A lone tryptophan sits among the helices that form the binding site on this target, a bacterial XRE family transcriptional regulator. Its partner here is a 90-residue helical minibinder.

Target sequence: MIIGYSEDDIPFQSRITYPMIRWIRLSKNLTQEQFGQACRIDQSVLTRIETGEIDLSLNYESRILKGCKRLNISDHTIQSIKELVQQTGE

Starting binder: SNMTPEELLEALIEEQENSDDKKVRKRAKLLRKDAAKLKKAKTKEEIDVYADLVSVGLHFYQDYLKREGMFGSFPAIPKVLDYAKKLQAQ

Backbone model:
Amino acid sequence: MIIGYSEDDIPFQSRITYPMIRWIRLSKNLTQEQFGQACRIDQSVLTRIETGEIDLSLNYESRILKGCKRLNISDHTIQSIKELVQQTGE
Amino acid sequence: SNMTPEELLEALIEEQENSDDKKVRKRAKLLRKDAAKLKKAKTKEEIDVYADLVSVGLHFYQDYLKREGMFGSFPAIPKVLDYAKKLQAQ
Repeated sequence: MIIGYSEDDIPFQSRITYPMIRWIRLSKNLTQEQFGQACRIDQSVLTRIETGEIDLSLNYESRILKGCKRLNISDHTIQSIKELVQQTGE
Repeated sequence: SNMTPEELLEALIEEQENSDDKKVRKRAKLLRKDAAKLKKAKTKEEIDVYADLVSVGLHFYQDYLKREGMFGSFPAIPKVLDYAKKLQAQ
């Protein structure tokens, strides 16, 4: 018999990191004000999240992902940006 | 005569592929793949995704050119970004 693990036990991985956020925003050619409006995040706070000055909390991550859906930024685009950032160290 | 936005994009990709900077060359390979997919795209979803990803690559190169003080190709980038946006609006 097999005791132990199912797919449901696999740790959840974060969907975005702060270096990705500028590129996600620029995929739609948006200013920080415009992207902040879509994400329900004040522009000054978004600026600091993008630079890593404020931690990308689960709450801010959730707001950003909801903003992406409002802007029709696809999961494919987000995944491609993640790979780009990882491969180039940006 | 005047270059089309597609010809400008090709010229920008070629310029990046011939850069002395390894990160620029690596990003150029990704941009060429996305541009090829955009050219072959047949659905609104494909056009939207690959226009977004081409925009990311162009913003990366624009940032690079600003950092390096290299302004020769700088005027072509906004024209191609505008073209990508117009394709999404169709």

Every structure described here is a computed prediction, and every outcome is calculated from its interface rather than measured.

At the start, the binder's third helix lies across target Trp23, Leu26, Ser27, Lys28, Thr77 and Ile81, while its second helix meets target Leu84, Gln87 and Thr88. Each trial is compared with the working design, the best variant up to that point.

What does arginine in place of Gln88, in the binder's fourth helix, do? Predicted affinity is higher, and the edit enters the working design. The glutamine only grazes target Lys28, whereas arginine hydrogen-bonds to the backbone of target Ser27. Its positive charge comes close to that of Lys28, but the new bond seems to outweigh any repulsion.

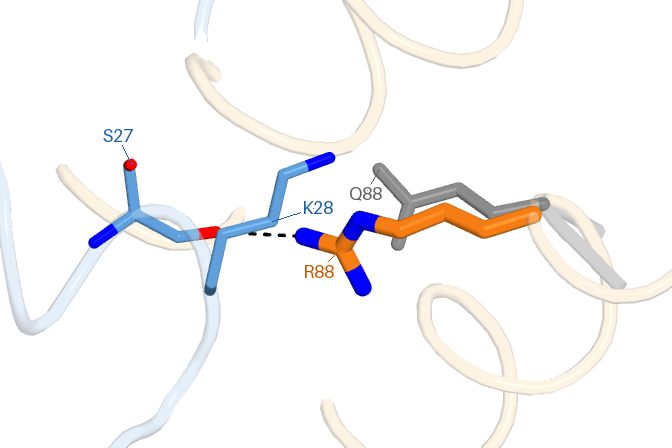
Arginine in place of binder Gln88, with the old side chain gray, the new one orange, and target Ser27 and Lys28 blue. The close-ups each come from a single predicted structure, whose polar contacts are dashed; only those that persist from model to model count as bonds in the text.

How does tyrosine in place of His59, in the binder's third helix, fare? It gives higher predicted affinity and is carried forward. Both rings rest on target Leu26 and hydrogen-bond to target Asn29, so the local contacts do not explain the difference. Elsewhere, binder Arg67 gains a salt bridge to target Glu90 and binder Arg27 a hydrogen bond to target Gln87, which may contribute.

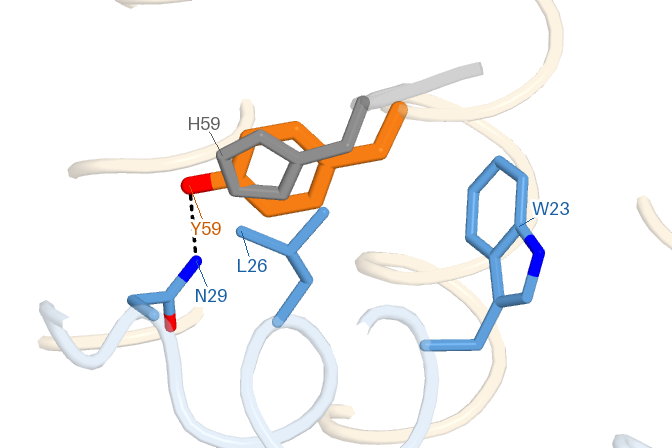
Tyrosine in place of binder His59, beside target Trp23, Leu26 and Asn29.

What follows from alanine in place of Leu53, on the same binder helix? Predicted affinity is much lower, so leucine stays. Leucine lies against target Thr77, while alanine's methyl group scarcely reaches that residue or target His76. The likely cost is lost packing, for which new contacts elsewhere do not compensate.

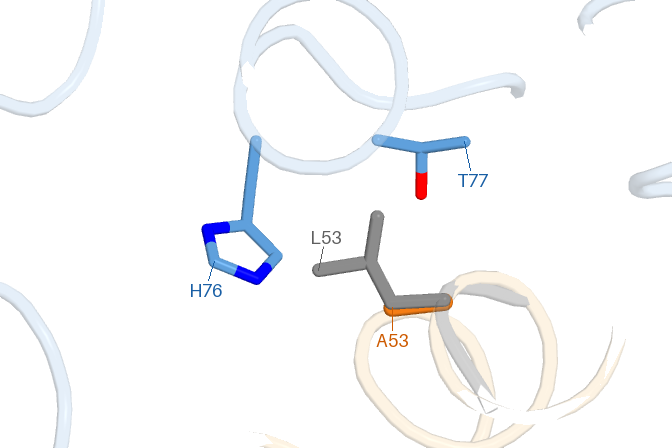
Alanine in place of binder Leu53 near target His76 and Thr77, with the old binder laid onto the new pose.

And methionine in place of the binder's Tyr59? This variant has far lower predicted affinity. Methionine still meets target Leu26, but loses the hydrogen bond to target Asn29 that both tyrosine and histidine make. Hydrophobic contact alone appears insufficient here, where a rigid ring with a polar group can serve both target residues.

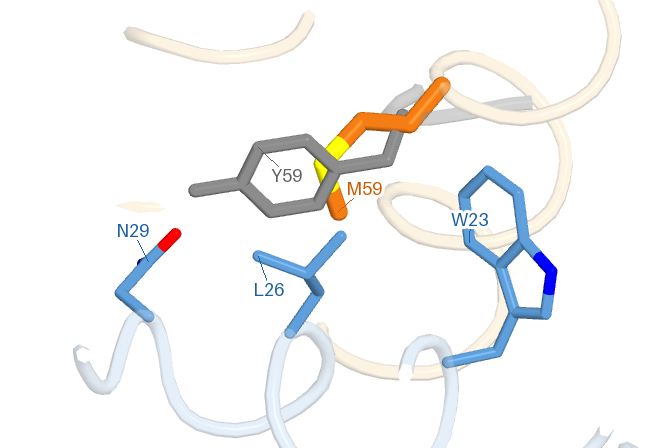
Methionine in place of binder Tyr59, with target Trp23, Leu26 and Asn29.

What happens with serine in place of Val56, midway along the binder's third helix? Predicted affinity is much lower. Valine nestles against target Ser27 and Ile81, whereas the serine variant cannot be placed reliably on the target, so its contacts are unknown. Presumably a smaller, polar side chain is a poor partner for the nonpolar isoleucine.

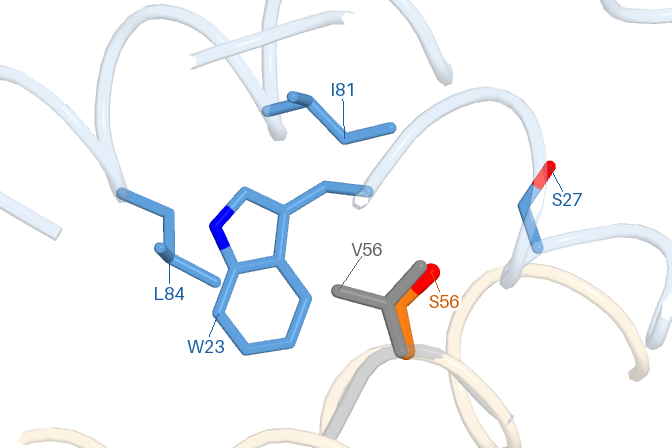
Serine in place of binder Val56, laid onto the earlier design's pose among target Trp23, Ser27, Ile81 and Leu84.

Does serine in place of Lys23, in the binder's second helix, make a difference? It leaves predicted affinity far lower. Lysine only brushes target Gln87 and Thr88, and serine makes no lasting contact. Binder Arg27 also loses its hydrogen bond to target Gln87, but these small changes do not account for so large an effect.

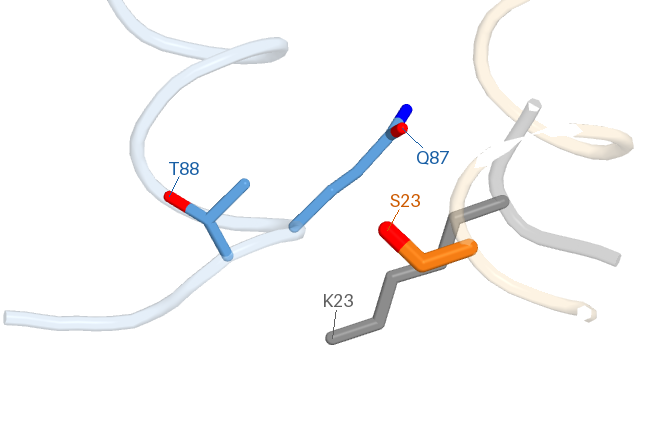
Serine in place of binder Lys23, near target Gln87 and Thr88.

How about methionine in place of the binder's Arg88? Predicted affinity comes out lower, and arginine remains. In the working design, arginine lies along target Lys28 and hydrogen-bonds to target Asn29 and the backbone of target Ser27. Methionine makes neither bond and merely skims Lys28, which suggests that the position needs hydrogen-bond donors as well as length.

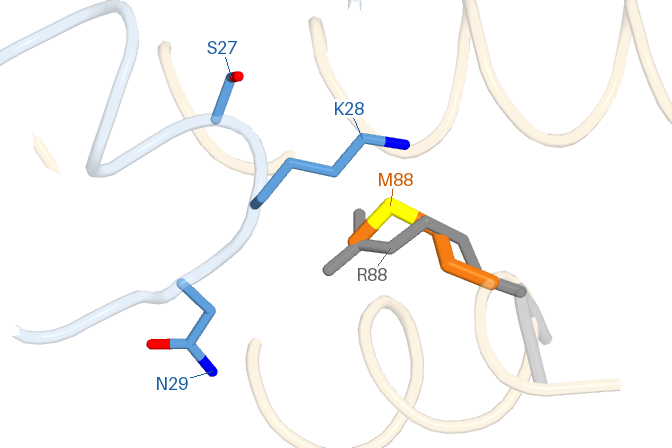
Methionine in place of binder Arg88, beside target Ser27, Lys28 and Asn29.

What if the binder takes both tryptophan in place of Val56 and asparagine in place of Leu81? Together they make predicted affinity much lower. Valine sits against target Ser27 and Ile81, and the fourth-helix leucine lightly touches target Asn29, but the variant has no trustworthy pose to compare. Tryptophan may be too bulky for valine's niche, though the trial cannot separate the two edits.

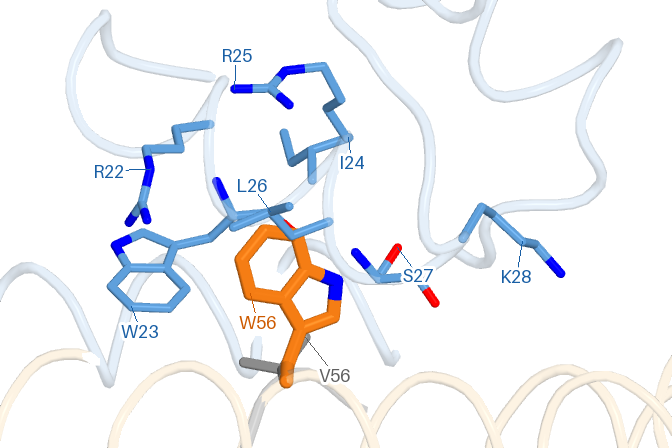
Tryptophan in place of binder Val56, laid onto the earlier design's pose beside target residues Arg22 through Lys28.

Where does the binder stand with glutamate in place of Lys39 and histidine in place of Tyr59? Predicted affinity is about the same, and neither edit is kept. Position 39, in the second helix, has no stable target contact with either side chain. Histidine preserves the contacts with target Leu26 and Asn29, although binder Arg67 loses its salt bridge. Tyrosine outranks histidine when they are compared alone, and the contacts do not explain why this pair comes out level.

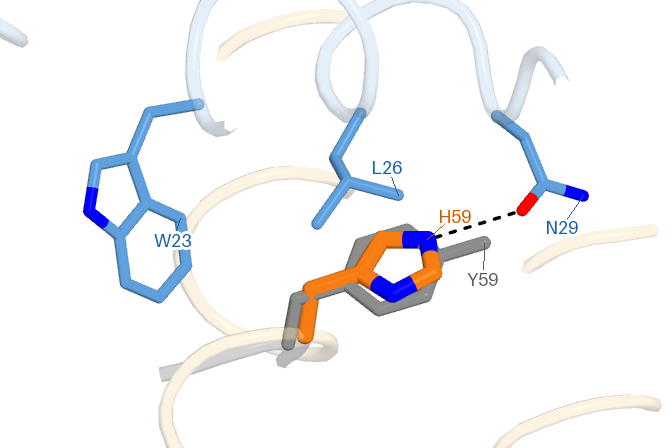
Histidine in place of binder Tyr59, with target Trp23, Leu26 and Asn29.

What does histidine in place of the binder's Lys23 bring? The result is much lower predicted affinity. Like serine, histidine gives up the faint contact with target Gln87 and Thr88, and here binder Phe60 also parts from Thr88. Lysine's reach or positive charge may matter near the target's acidic end, but the contacts leave the size of the loss unexplained.

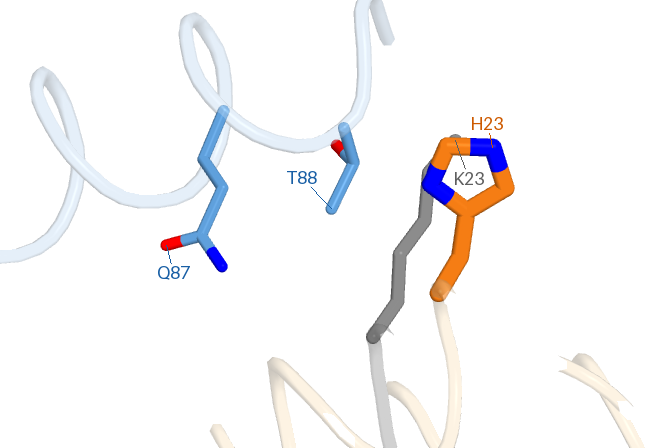
Histidine in place of binder Lys23, near target Gln87 and Thr88.

How does the binder respond to isoleucine in place of Arg67, in its third helix? Its predicted affinity is lower. Arginine forms a salt bridge with target Glu90, while the short, uncharged isoleucine finds no steady partner. Losing that charge pair is the simplest explanation, although binder Lys85 and Arg88 also let go of target Asn29.

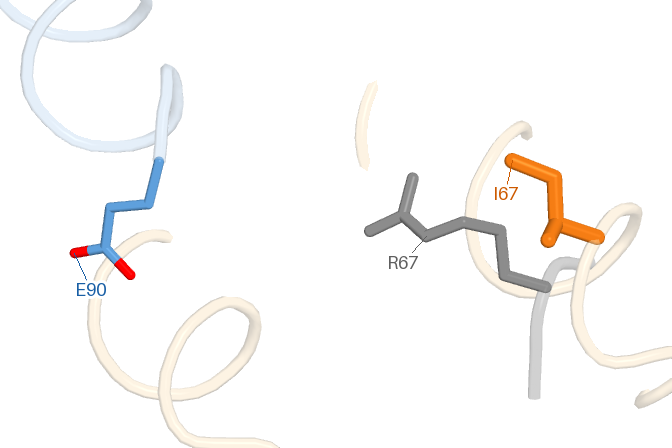
Isoleucine in place of binder Arg67, with target Glu90.

And isoleucine in place of Arg27, in the binder's second helix? Predicted affinity is essentially unchanged, so the working design keeps arginine. Isoleucine trades the hydrogen bond to target Gln87 for packing against target Thr88, while still touching target Leu84. Binder Lys23 gains a bond to the backbone of that threonine, so gains and losses may cancel.

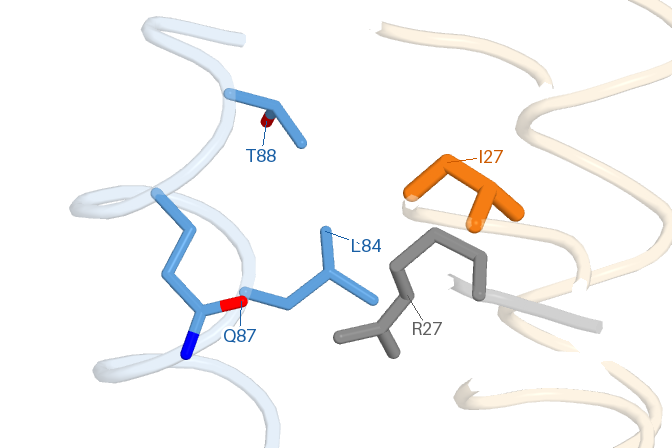
Isoleucine in place of binder Arg27, beside target Leu84, Gln87 and Thr88.

What comes of glutamate in place of Asp52, in the binder's third helix? Predicted affinity is far lower. Both acids lie against target Ser27 and form a salt bridge with target Lys28, and glutamate even adds a hydrogen bond to target Thr77. However, binder Arg88 loses its bond to the target's Ser27 backbone. The extra carbon may disturb a closely fitted polar cluster, so keeping the charge is no guarantee of keeping the fit.

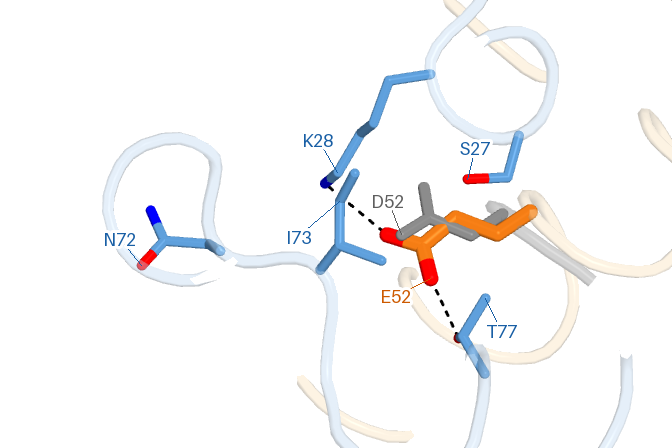
Glutamate in place of binder Asp52, among target Ser27, Lys28, Asn72, Ile73 and Thr77.

What is the effect of serine in place of the binder's Arg67? Lower predicted affinity follows. Serine makes no persistent contact, and the salt bridge to target Glu90 disappears. Since a polar and a nonpolar replacement both fall short, arginine probably contributes through its charge and reach.

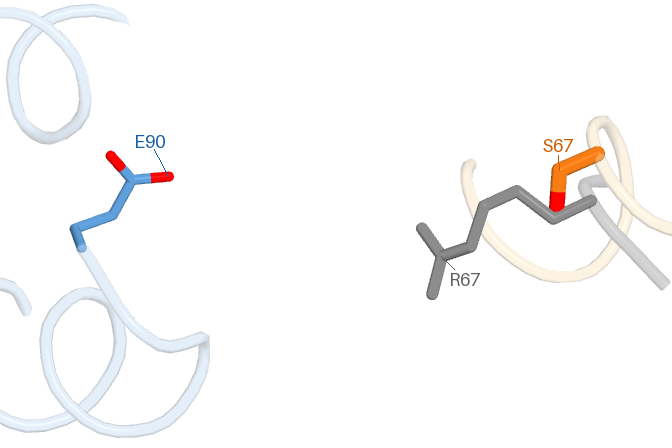
Serine in place of binder Arg67, with target Glu90.

How does glutamate in place of Asp48, early in the binder's third helix, compare? Predicted affinity holds about level, and the edit is not adopted. Aspartate hardly reaches target Lys28 in the working design, whereas glutamate forms a salt bridge with it. That lysine already pairs with binder Asp52, so another acid may have little to add.

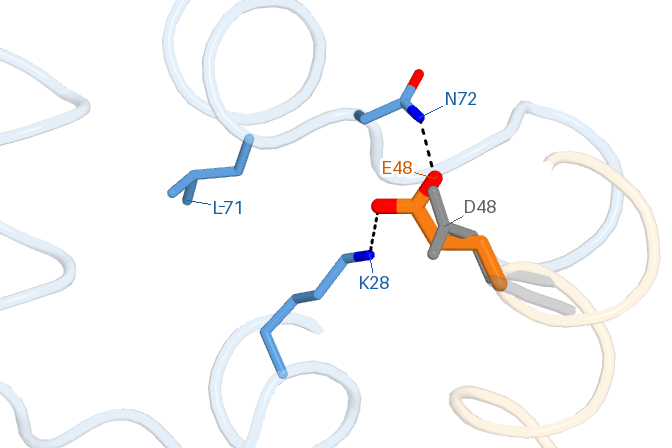
Glutamate in place of binder Asp48, near target Lys28, Leu71 and Asn72.

What about phenylalanine in place of the binder's Arg27? Here predicted affinity is lower. Like isoleucine, phenylalanine rests on target Leu84 and Thr88 and lacks the bond to target Gln87, so that missing bond alone is an unlikely cause. The bulkier ring may shift the binder, which would fit binder Arg88 losing its hold on the target's Ser27 backbone.

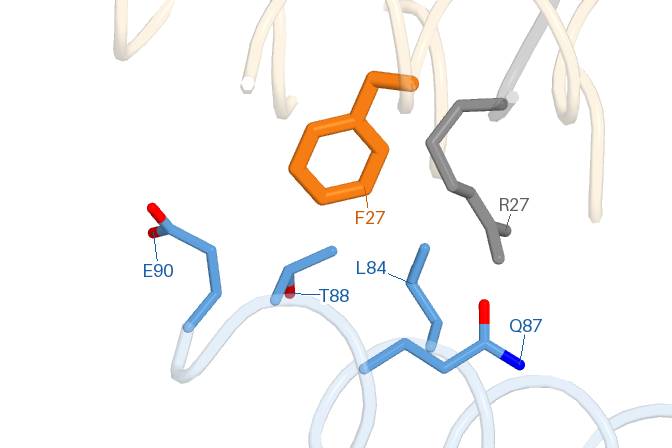
Phenylalanine in place of binder Arg27, beside target Leu84, Gln87, Thr88 and Glu90.

What happens when the binder has lysine in place of Leu30 and methionine in place of Phe60? Predicted affinity is higher, and both edits join the working design. In the second helix, lysine leans on target Leu84, where leucine has no consistent contact. In the third, methionine retains phenylalanine's contact with target Trp23 and exchanges target Thr88 for Leu84 and Glu90. Binder Lys23 and Lys26 also settle against target Thr88. Flexible side chains may fit this surface more closely, but neither edit can be credited alone.

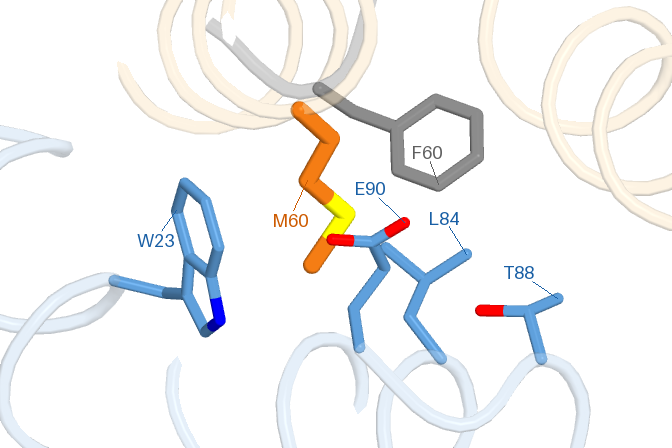
Methionine in place of binder Phe60, among target Trp23, Leu84, Thr88 and Glu90.

This working design is the best of the series, with far higher predicted affinity than the start. It carries lysine in place of Leu30, tyrosine in place of His59, methionine in place of Phe60 and arginine in place of Gln88.

Final binder: SNMTPEELLEALIEEQENSDDKKVRKRAKKLRKDAAKLKKAKTKEEIDVYADLVSVGLYMYQDYLKREGMFGSFPAIPKVLDYAKKLRAQ

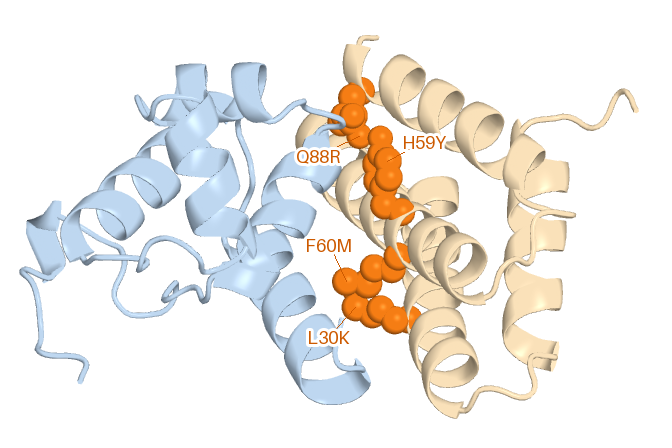
The final complex, with the target pale blue, the binder pale orange and the side chains that differ from the start as orange spheres.

For this target, the predictions favor a nonpolar core of well-matched size on the binder's third helix: Leu53 against target Thr77 and Ser80, Val56 against target Ser27 and Ile81, and Met60 against target Trp23 and Leu84, this methionine being tested only together with binder Lys30. At binder position 59 they favor a ring that covers target Leu26 and hydrogen-bonds to target Asn29, with tyrosine ahead of histidine in the direct comparison.

Around that core, the favored binder side chains are charged. Asp52 pairs with target Lys28, Arg67 pairs with target Glu90, and Arg88 donates hydrogen bonds to the target's Ser27 backbone and Asn29. Lysine is strongly preferred at binder position 23 despite its modest contacts. There is more freedom at binder position 48, which accepts either acid, and at 27, which accepts isoleucine as well as arginine.

The predictions argue against shrinking the binder's Leu53 or Val56, removing the polar ring at 59, lengthening Asp52, giving up the long positive side chains at 23, 67 and 88, or putting phenylalanine at 27. Tryptophan at 56 also looks unfavorable, though it appears only alongside another edit.